The target is a FeoA-like domain from a Eubacteriales ferrous iron transporter protein: MNLLNGVIGNEYIVLNINVDENIGRRLQALGLTNGTRVKILNNKKSGSIIFKVRGTRLAIGKKIAEGILVSEEE

The starting binder is a nanobody: EVQLVESGGGLVQAGGSLGLSCSASGLVSTIRIMGWYRQAPGKQREFVARIVMNGDIKYADTVKGRFTISRDNAKNTVYLQMNSLKPEDTAVYYCSSIDMYGPRYWGQGTLVTVSS

In silico complex, binder last:
Amino acid sequence: MNLLNGVIGNEYIVLNINVDENIGRRLQALGLTNGTRVKILNNKKSGSIIFKVRGTRLAIGKKIAEGILVSEEE
Amino acid sequence: EVQLVESGGGLVQAGGSLGLSCSASGLVSTIRIMGWYRQAPGKQREFVARIVMNGDIKYADTVKGRFTISRDNAKNTVYLQMNSLKPEDTAVYYCSSIDMYGPRYWGQGTLVTVSS
Repeated sequence: MNLLNGVIGNEYIVLNINVDENIGRRLQALGLTNGTRVKILNNKKSGSIIFKVRGTRLAIGKKIAEGILVSEEE
Repeated sequence: EVQLVESGGGLVQAGGSLGLSCSASGLVSTIRIMGWYRQAPGKQREFVARIVMNGDIKYADTVKGRFTISRDNAKNTVYLQMNSLKPEDTAVYYCSSIDMYGPRYWGQGTLVTVSS
């Protein structure tokens, strides 16, 4: 599954980040890397996907979220 | 494609210890998560432990403090050390992996029987 389909309150493990190179470097600098645990804070139909990584809140657009492949915890 | 082979299952008395291993082969460079699940007769398969390629570990509450998961990166092998075993731990133990593309792979399972 990808981050766009993440459920509010659930945690996920990042499997792969397949986004534009410049965006990927920015996400990595903010702590979003393969194996990172993320928690979905907001994922409404319109607007950004908001999630927590390493204690930091990040907001990304839907197109970027589609490029972030994740695994459910359990 | 990834293939998983478990070993180390057997019969052990309650209070005893047993070590399981799982060797991965095939496209092992794509593996992101490895772990253990178990299924007792008549029950659903349940999570036991997993280890992420970055070293992050998670245990089910029912096994915390008794079981230890570890990994040998050079051998693409994951281990489950089971201590203080109880009859309730009797199950078929399955190795599992998740790769970078999302597919989950399963081993054939190894039977662990804990006698009272």

Both chains are numbered sequentially, without an antibody numbering scheme. The site on the target includes strand residues Ile13, Leu15, Asn16, Gly35, Arg37 and Leu69, the loop residue Asn34, and a tail running from Ser71 through Glu72, Glu73 and Glu74. Every structure and binding outcome here is computed, not measured. Swaps are always in the binder, and each mutant is compared with the reference, the best design so far.

What does Arg32Lys/Asp56Gly/Lys58Arg do? In CDR1, Arg32 lies against the target's Leu15 and hydrogen-bonds to its backbone. In CDR2, Asp56 pairs with the target's Arg37, and Lys58 meets its Glu73 and Glu74. Predicted binding is far weaker. No reliable pose emerges, so the three swaps cannot be judged separately.

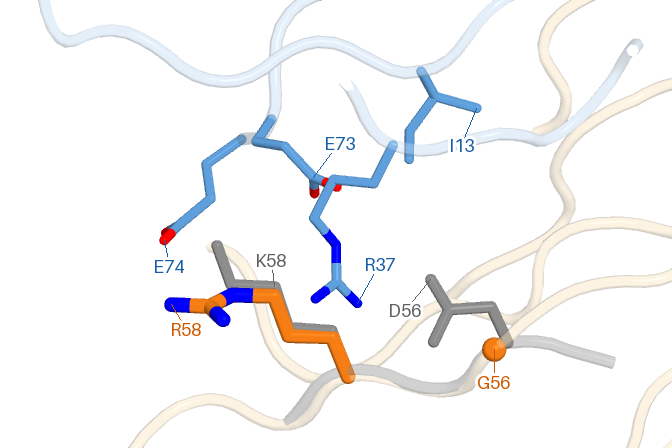
Lys58Arg and Asp56Gly laid onto the reference pose near Arg37, Glu73 and Glu74, with old side chains gray, new ones orange and target residues blue. These views use one predicted model apiece and draw its polar contacts as dashes; the description keeps to bonds found in a majority of the models.

How about Arg50Lys/Ile98Asn/Met100Thr? Arg50 forms a salt bridge with the target's Glu73, while in CDR3, Ile98 rests on its Leu15 and Met100 on its Asn16. The mutant comes out far behind in the prediction. Its placement is uncertain, but putting a polar asparagine against a leucine could be part of the cost.

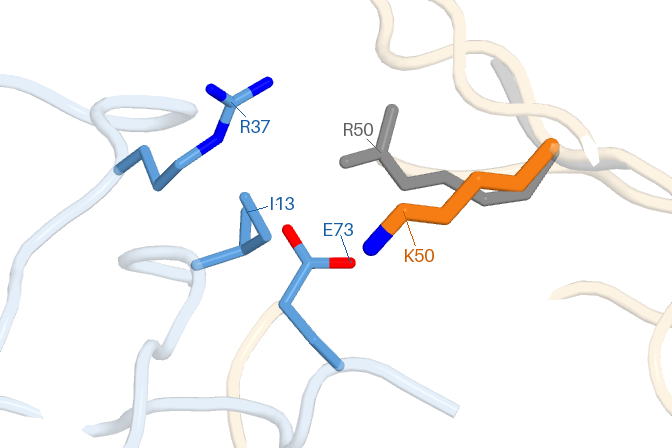
Arg50Lys laid onto the reference pose by the target's Ile13, Arg37 and Glu73.

What happens with Ile33Lys alone? Ile33 sits against the target's Ile13 and Leu15. Predicted affinity falls sharply, and the model finds no convincing complex. In this sequence, lysine apparently cannot make up for the lost hydrophobic contact.

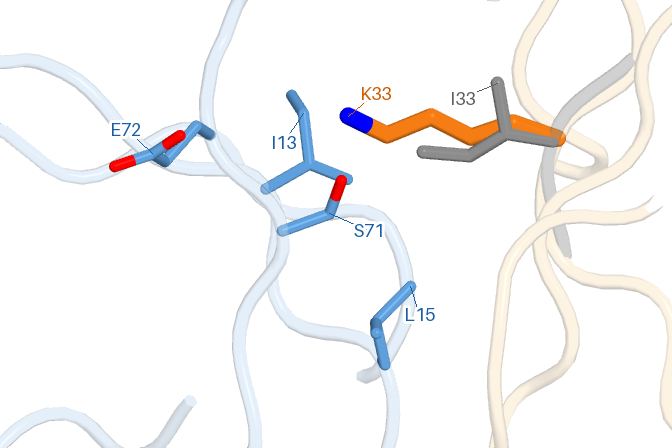
Ile33Lys laid onto the reference pose among the target's Ile13, Leu15, Ser71 and Glu72.

Where does Arg32Gln/Val52Trp/Lys58Arg/Met100Thr land? Val52 nestles against the target's Ile13 and Gly35, and the other three residues touch its Leu15, acidic tail and Asn16. The set is expected to hurt. There is no dependable pose to inspect, though tryptophan may be too bulky for valine's spot.

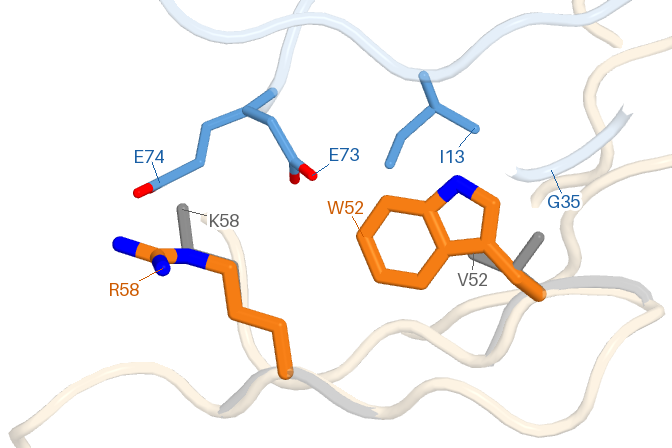
Val52Trp and Lys58Arg laid onto the reference pose near the target's Ile13, Gly35, Glu73 and Glu74.

And Arg32Val by itself? This removes the arginine that both leans on the target's Leu15 and bonds to its backbone. The mutant comes out ahead in the prediction and becomes the reference. Val32 keeps the packing without the hydrogen bond, and the binder's Asn54 loses its packing against the target's Gly35. A compact, greasy side chain probably suits leucine better than a long, charged one.

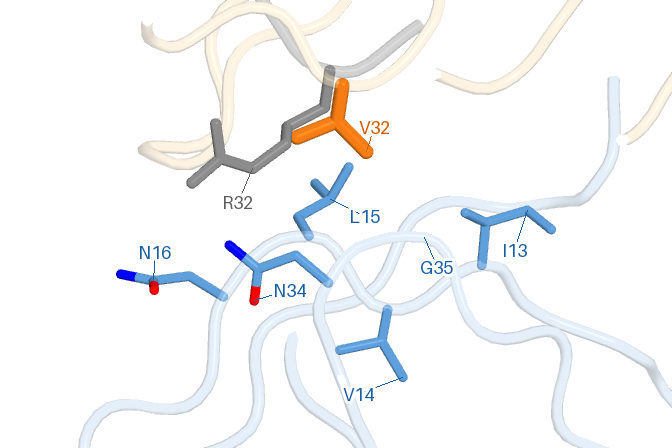
Arg32Val beside the target's Ile13, Val14 and Leu15.

What comes of Ile33Val/Arg50Met/Lys58Arg/Gly102Asn? Ile33 now touches the target's Ile13, Arg50 and Lys58 hold its Glu73 and Glu74, and Gly102 grazes its Leu15 and Leu69. Predicted binding is much weaker. Val33 and Met50 both meet Ile13, but position 50 lets go of Glu73, and Asn102 has no lasting partner. Arg58 bridges both glutamates yet sits near the target's positive Arg37. The binder also loses its Val52 contact with Ile13 and its Asp56 salt bridge. Removing the charge at 50 is one plausible cause among several.

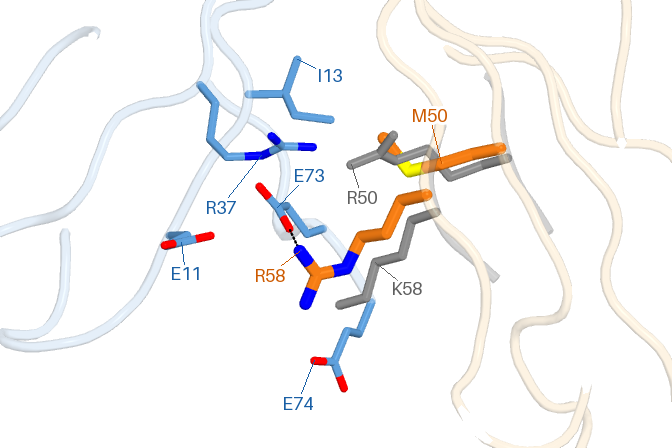
Lys58Arg and Arg50Met with the target's Ile13, Arg37, Glu73 and Glu74.

How does Asn54Tyr/Asp56Gln/Lys58Arg/Tyr101Leu fare? Asn54 hydrogen-bonds to the backbone of the target's Gly35, Asp56 and Lys58 pair with its Arg37 and Glu74, and Tyr101 brushes its Asn16 and Leu69. Predicted affinity falls. Tyr54 rests on the target's Asn34, Gln56 and Leu101 make only faint contact, and Arg58 bonds to the Glu74 backbone. The binder's Tyr37 gains a hold on Glu74, but that probably does not repay the loss of both salt bridges and the Gly35 bond.

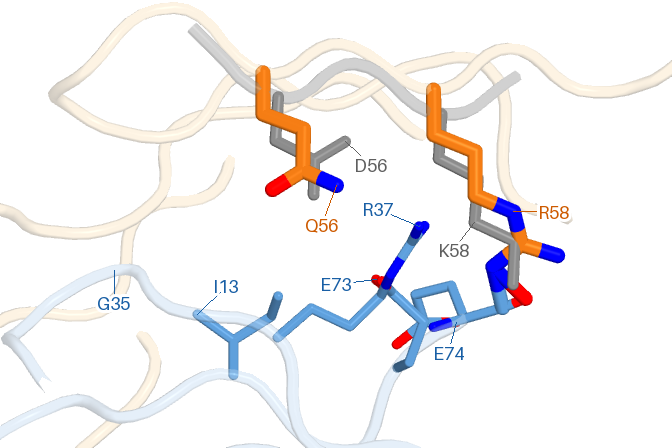
Lys58Arg and Asp56Gln near the target's Gly35, Arg37, Glu73 and Glu74.

What about Val32Gly? Val32 lies on the target's Leu15. The swap is expected to hurt badly, and no trustworthy pose remains. Glycine has no side chain to pack and makes the loop more flexible, so valine's advantage is unlikely to be small size alone.

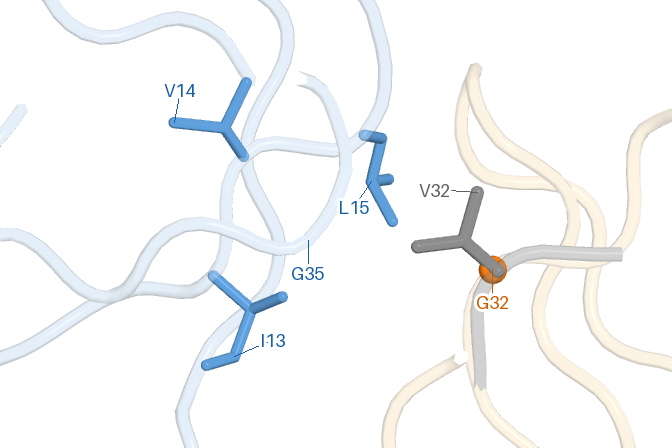
Val32Gly laid onto the reference pose by the target's Ile13, Val14 and Leu15.

What does Ile33Lys/Met34Ser/Met53Ile/Met100Gln bring? Ile33 touches the target's Ile13, Met53 skims its Asn34, and Met100 rests on its Asn16. The binder's Met34 has no steady contact. Predicted binding is stronger, and this mutant takes over as the reference. Lys33 hydrogen-bonds to the target's Ser71 and the backbone of Glu72 and Glu74, while Lys58 adds a salt bridge to Glu73. Ile53 and Gln100 touch only lightly, and Ser34 stays out of the interface. Lysine suits an acidic tail, yet Ile33Lys alone did poorly in the starting design, so its value seems to depend on Val32 or the accompanying swaps.

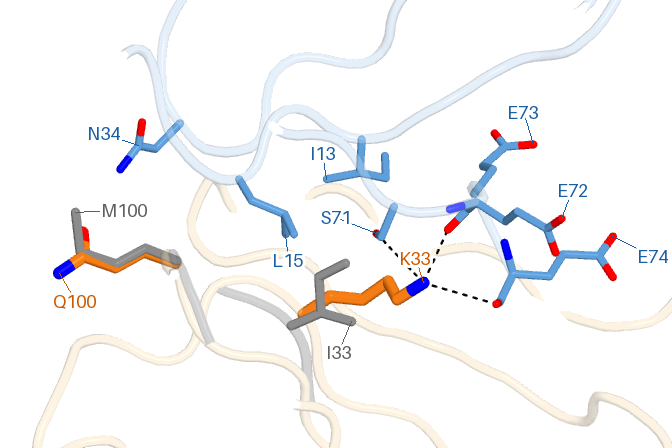
Ile33Lys and Met100Gln with the target's Leu15, Asn34 and Ser71 through Glu74.

What follows from Asp56Asn/Asp99Asn/Tyr101Val? Asp56 pairs with the target's Arg37, Asp99 grazes its Leu15, and Tyr101 brushes its Asn16 and Leu69. This one comes out behind in the prediction. Asn56 loses contact, while Asn99 and Val101 stay peripheral. Neutralizing the two aspartates may matter, but neither is tested alone.

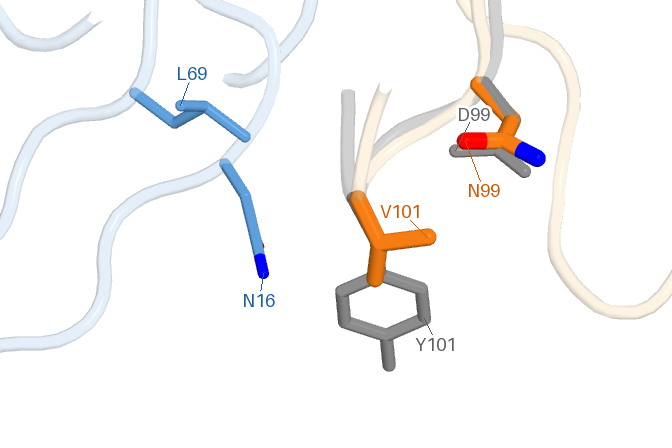
Tyr101Val and Asp99Asn near the target's Asn16 and Leu69.

Does Ile57Thr make a difference? Ile57 has no steady partner on the target. Predicted affinity is essentially unchanged, and the reference stays. Thr57 makes no contact either. Elsewhere, the binder's Arg104 gains a salt bridge to the target's Glu72 and Asp56 loses its bridge to Arg37, shifts that may cancel out.

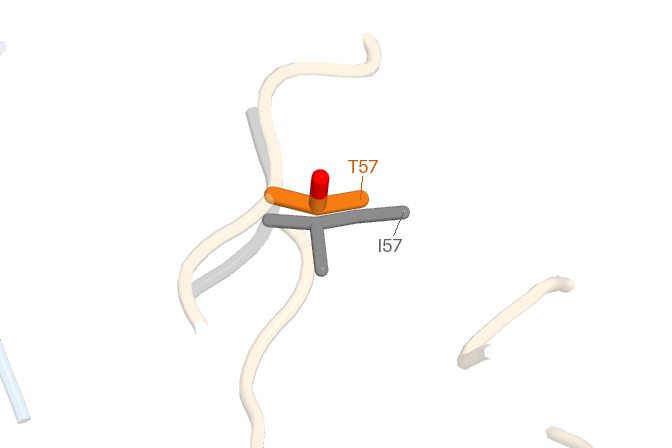
Ile57Thr, with no target residue close enough to be drawn.

What is the effect of Gln100Ile? Gln100 lightly touches the target's Leu15, Asn16, Asn34 and Leu69. Predicted binding is far weaker, with no settled pose. Such faint contacts do not explain the drop. Methionine and glutamine are both flexible, so branching near the backbone may be the trouble, which would also fit the poor showing of both Thr100 mutants.

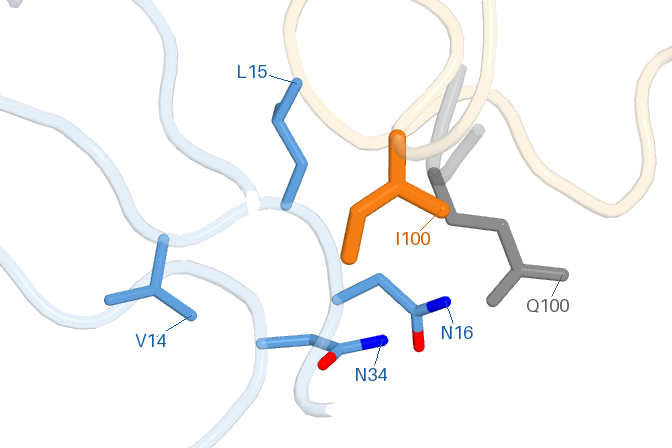
Gln100Ile laid onto the reference pose near the target's Leu15, Asn16 and Asn34.

How does Ile57Thr/Tyr101Val/Pro103Asn compare? Of these residues, only Tyr101 reaches the target, brushing Asn16 and Leu69. Predicted affinity rises, making this the new reference. Val101 just skims Leu69, and Thr57 and Asn103 have no steady partners. However, the binder's Lys33 and Arg104 both gain salt bridges to the target's Glu72, even as Asp56 releases Arg37. Since Ile57Thr alone was neutral, the CDR3 swaps may contribute by letting the loop settle differently.

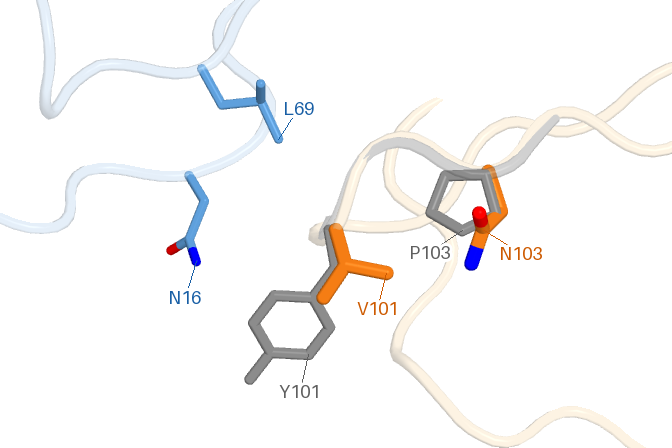
Tyr101Val and Pro103Asn near the target's Asn16 and Leu69.

What results from Val32Ser/Ile53Val/Gly102Leu? Val32 lies on the target's Leu15, Ile53 skims its Asn34 and Gly35, and Gly102 grazes its Leu15 and Leu69. The combination is expected to hurt a great deal. Yet contacts grow: Ser32 touches Leu15 and bonds to its backbone, Val53 meets the target's Asn34, and Leu102 reaches its Met1 and Leu69. These do not explain the outcome, though serine is less greasy than valine and the loop may need glycine's flexibility at 102.

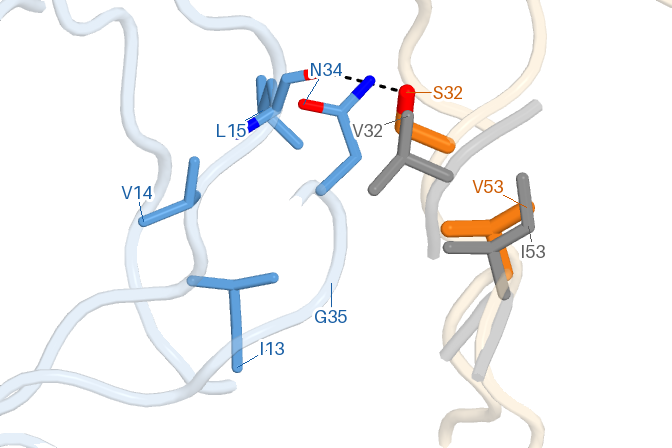
Val32Ser and Ile53Val with the target's Leu15, Asn34 and Gly35.

What about Arg50Lys on its own? Arg50 holds the target's Glu73 through a salt bridge and a backbone hydrogen bond. The mutant comes out behind in the prediction. Lys50 keeps both links, but Lys33 loses its Glu72 salt bridge and moves its backbone bond from Glu74 to Glu73. Arginine's broader charged group may position the tail better for its neighbors.

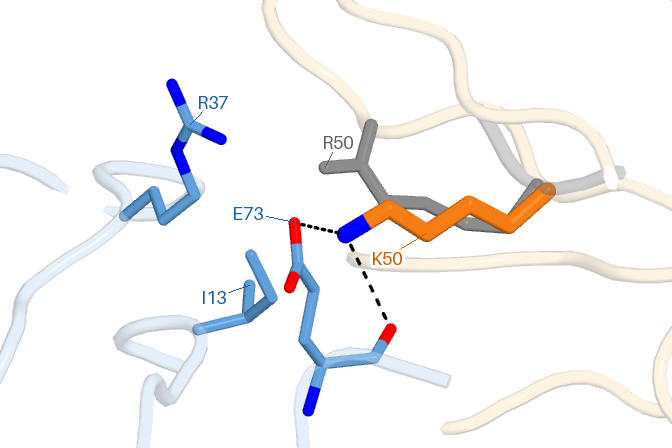
Arg50Lys by the target's Ile13, Arg37 and Glu73.

Where does Val52Gln/Ile53Leu/Ile98Phe/Asp99Tyr end up? Val52 and Ile98 rest on the target's Ile13 and Leu15, while Ile53 and Asp99 touch its surface only lightly. Predicted affinity falls steeply, and the model cannot place the binder with confidence. A polar group at 52 and two new aromatic rings could each disturb the hydrophobic fit.

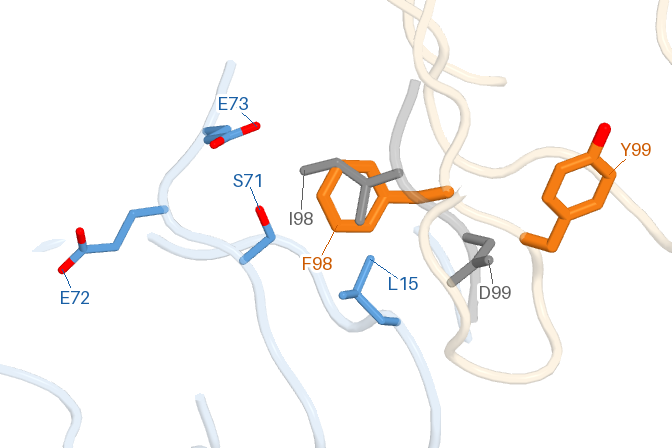
Ile98Phe and Asp99Tyr laid onto the reference pose near the target's Leu15, Ser71, Glu72 and Glu73.

And Val52Pro/Asp99Glu/Val101Phe? Val52 sits on the target's Ile13, and Asp99 and Val101 graze its Leu15 and Leu69. Predicted binding is weaker. Pro52 meets the target's Gly35 instead of Ile13, and Glu99 and Phe101 stay marginal. The binder's Asn54 trades its Gly35 backbone bond for a bond to the target's Thr33, and Lys33 loses its Glu72 salt bridge. Proline may reshape CDR2 enough to shift the whole grip.

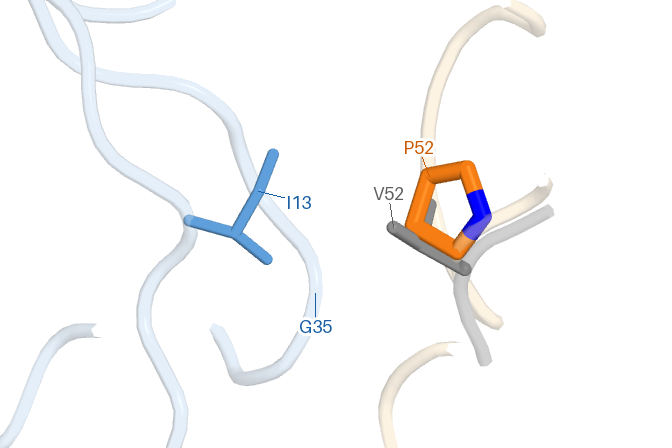
Val52Pro beside the target's Ile13 and Gly35.

The best design overall carries Arg32Val/Ile33Lys/Met34Ser/Met53Ile/Ile57Thr/Met100Gln/Tyr101Val/Pro103Asn. It comes out far ahead of the start in the prediction, with a confidently modelled interface.

Its sequence is: EVQLVESGGGLVQAGGSLGLSCSASGLVSTIVKSGWYRQAPGKQREFVARIVINGDTKYADTVKGRFTISRDNAKNTVYLQMNSLKPEDTAVYYCSSIDQVGNRYWGQGTLVTVSS

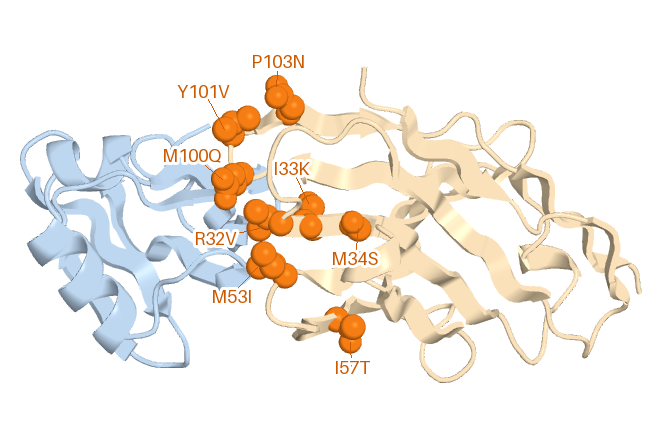
The final complex, with the target pale blue, the binder pale orange and side chains that differ from the start as orange spheres.

The predictions favor compact hydrophobic side chains on the target's strands: Val32 and Ile98 against Leu15, and Val52 against Ile13, with Asn54 bonding to the Gly35 backbone nearby. They also favor positive charge around the target's acidic tail, with Lys33 and Arg104 at Glu72, Arg50 at Glu73, and Lys58 at Glu73 and Glu74. The binder's framework residues Tyr37 and Phe47 support Glu74. Lys33 appears to need the right surrounding sequence, while the salt bridge to the target's Arg37 looks dispensable.

Single swaps in the models argue against glycine at 32, lysine at 50 and isoleucine at 100. Arginine at 58 and replacements at 52, 98 or 102 also deserve caution, although they appear only in mutants with several swaps.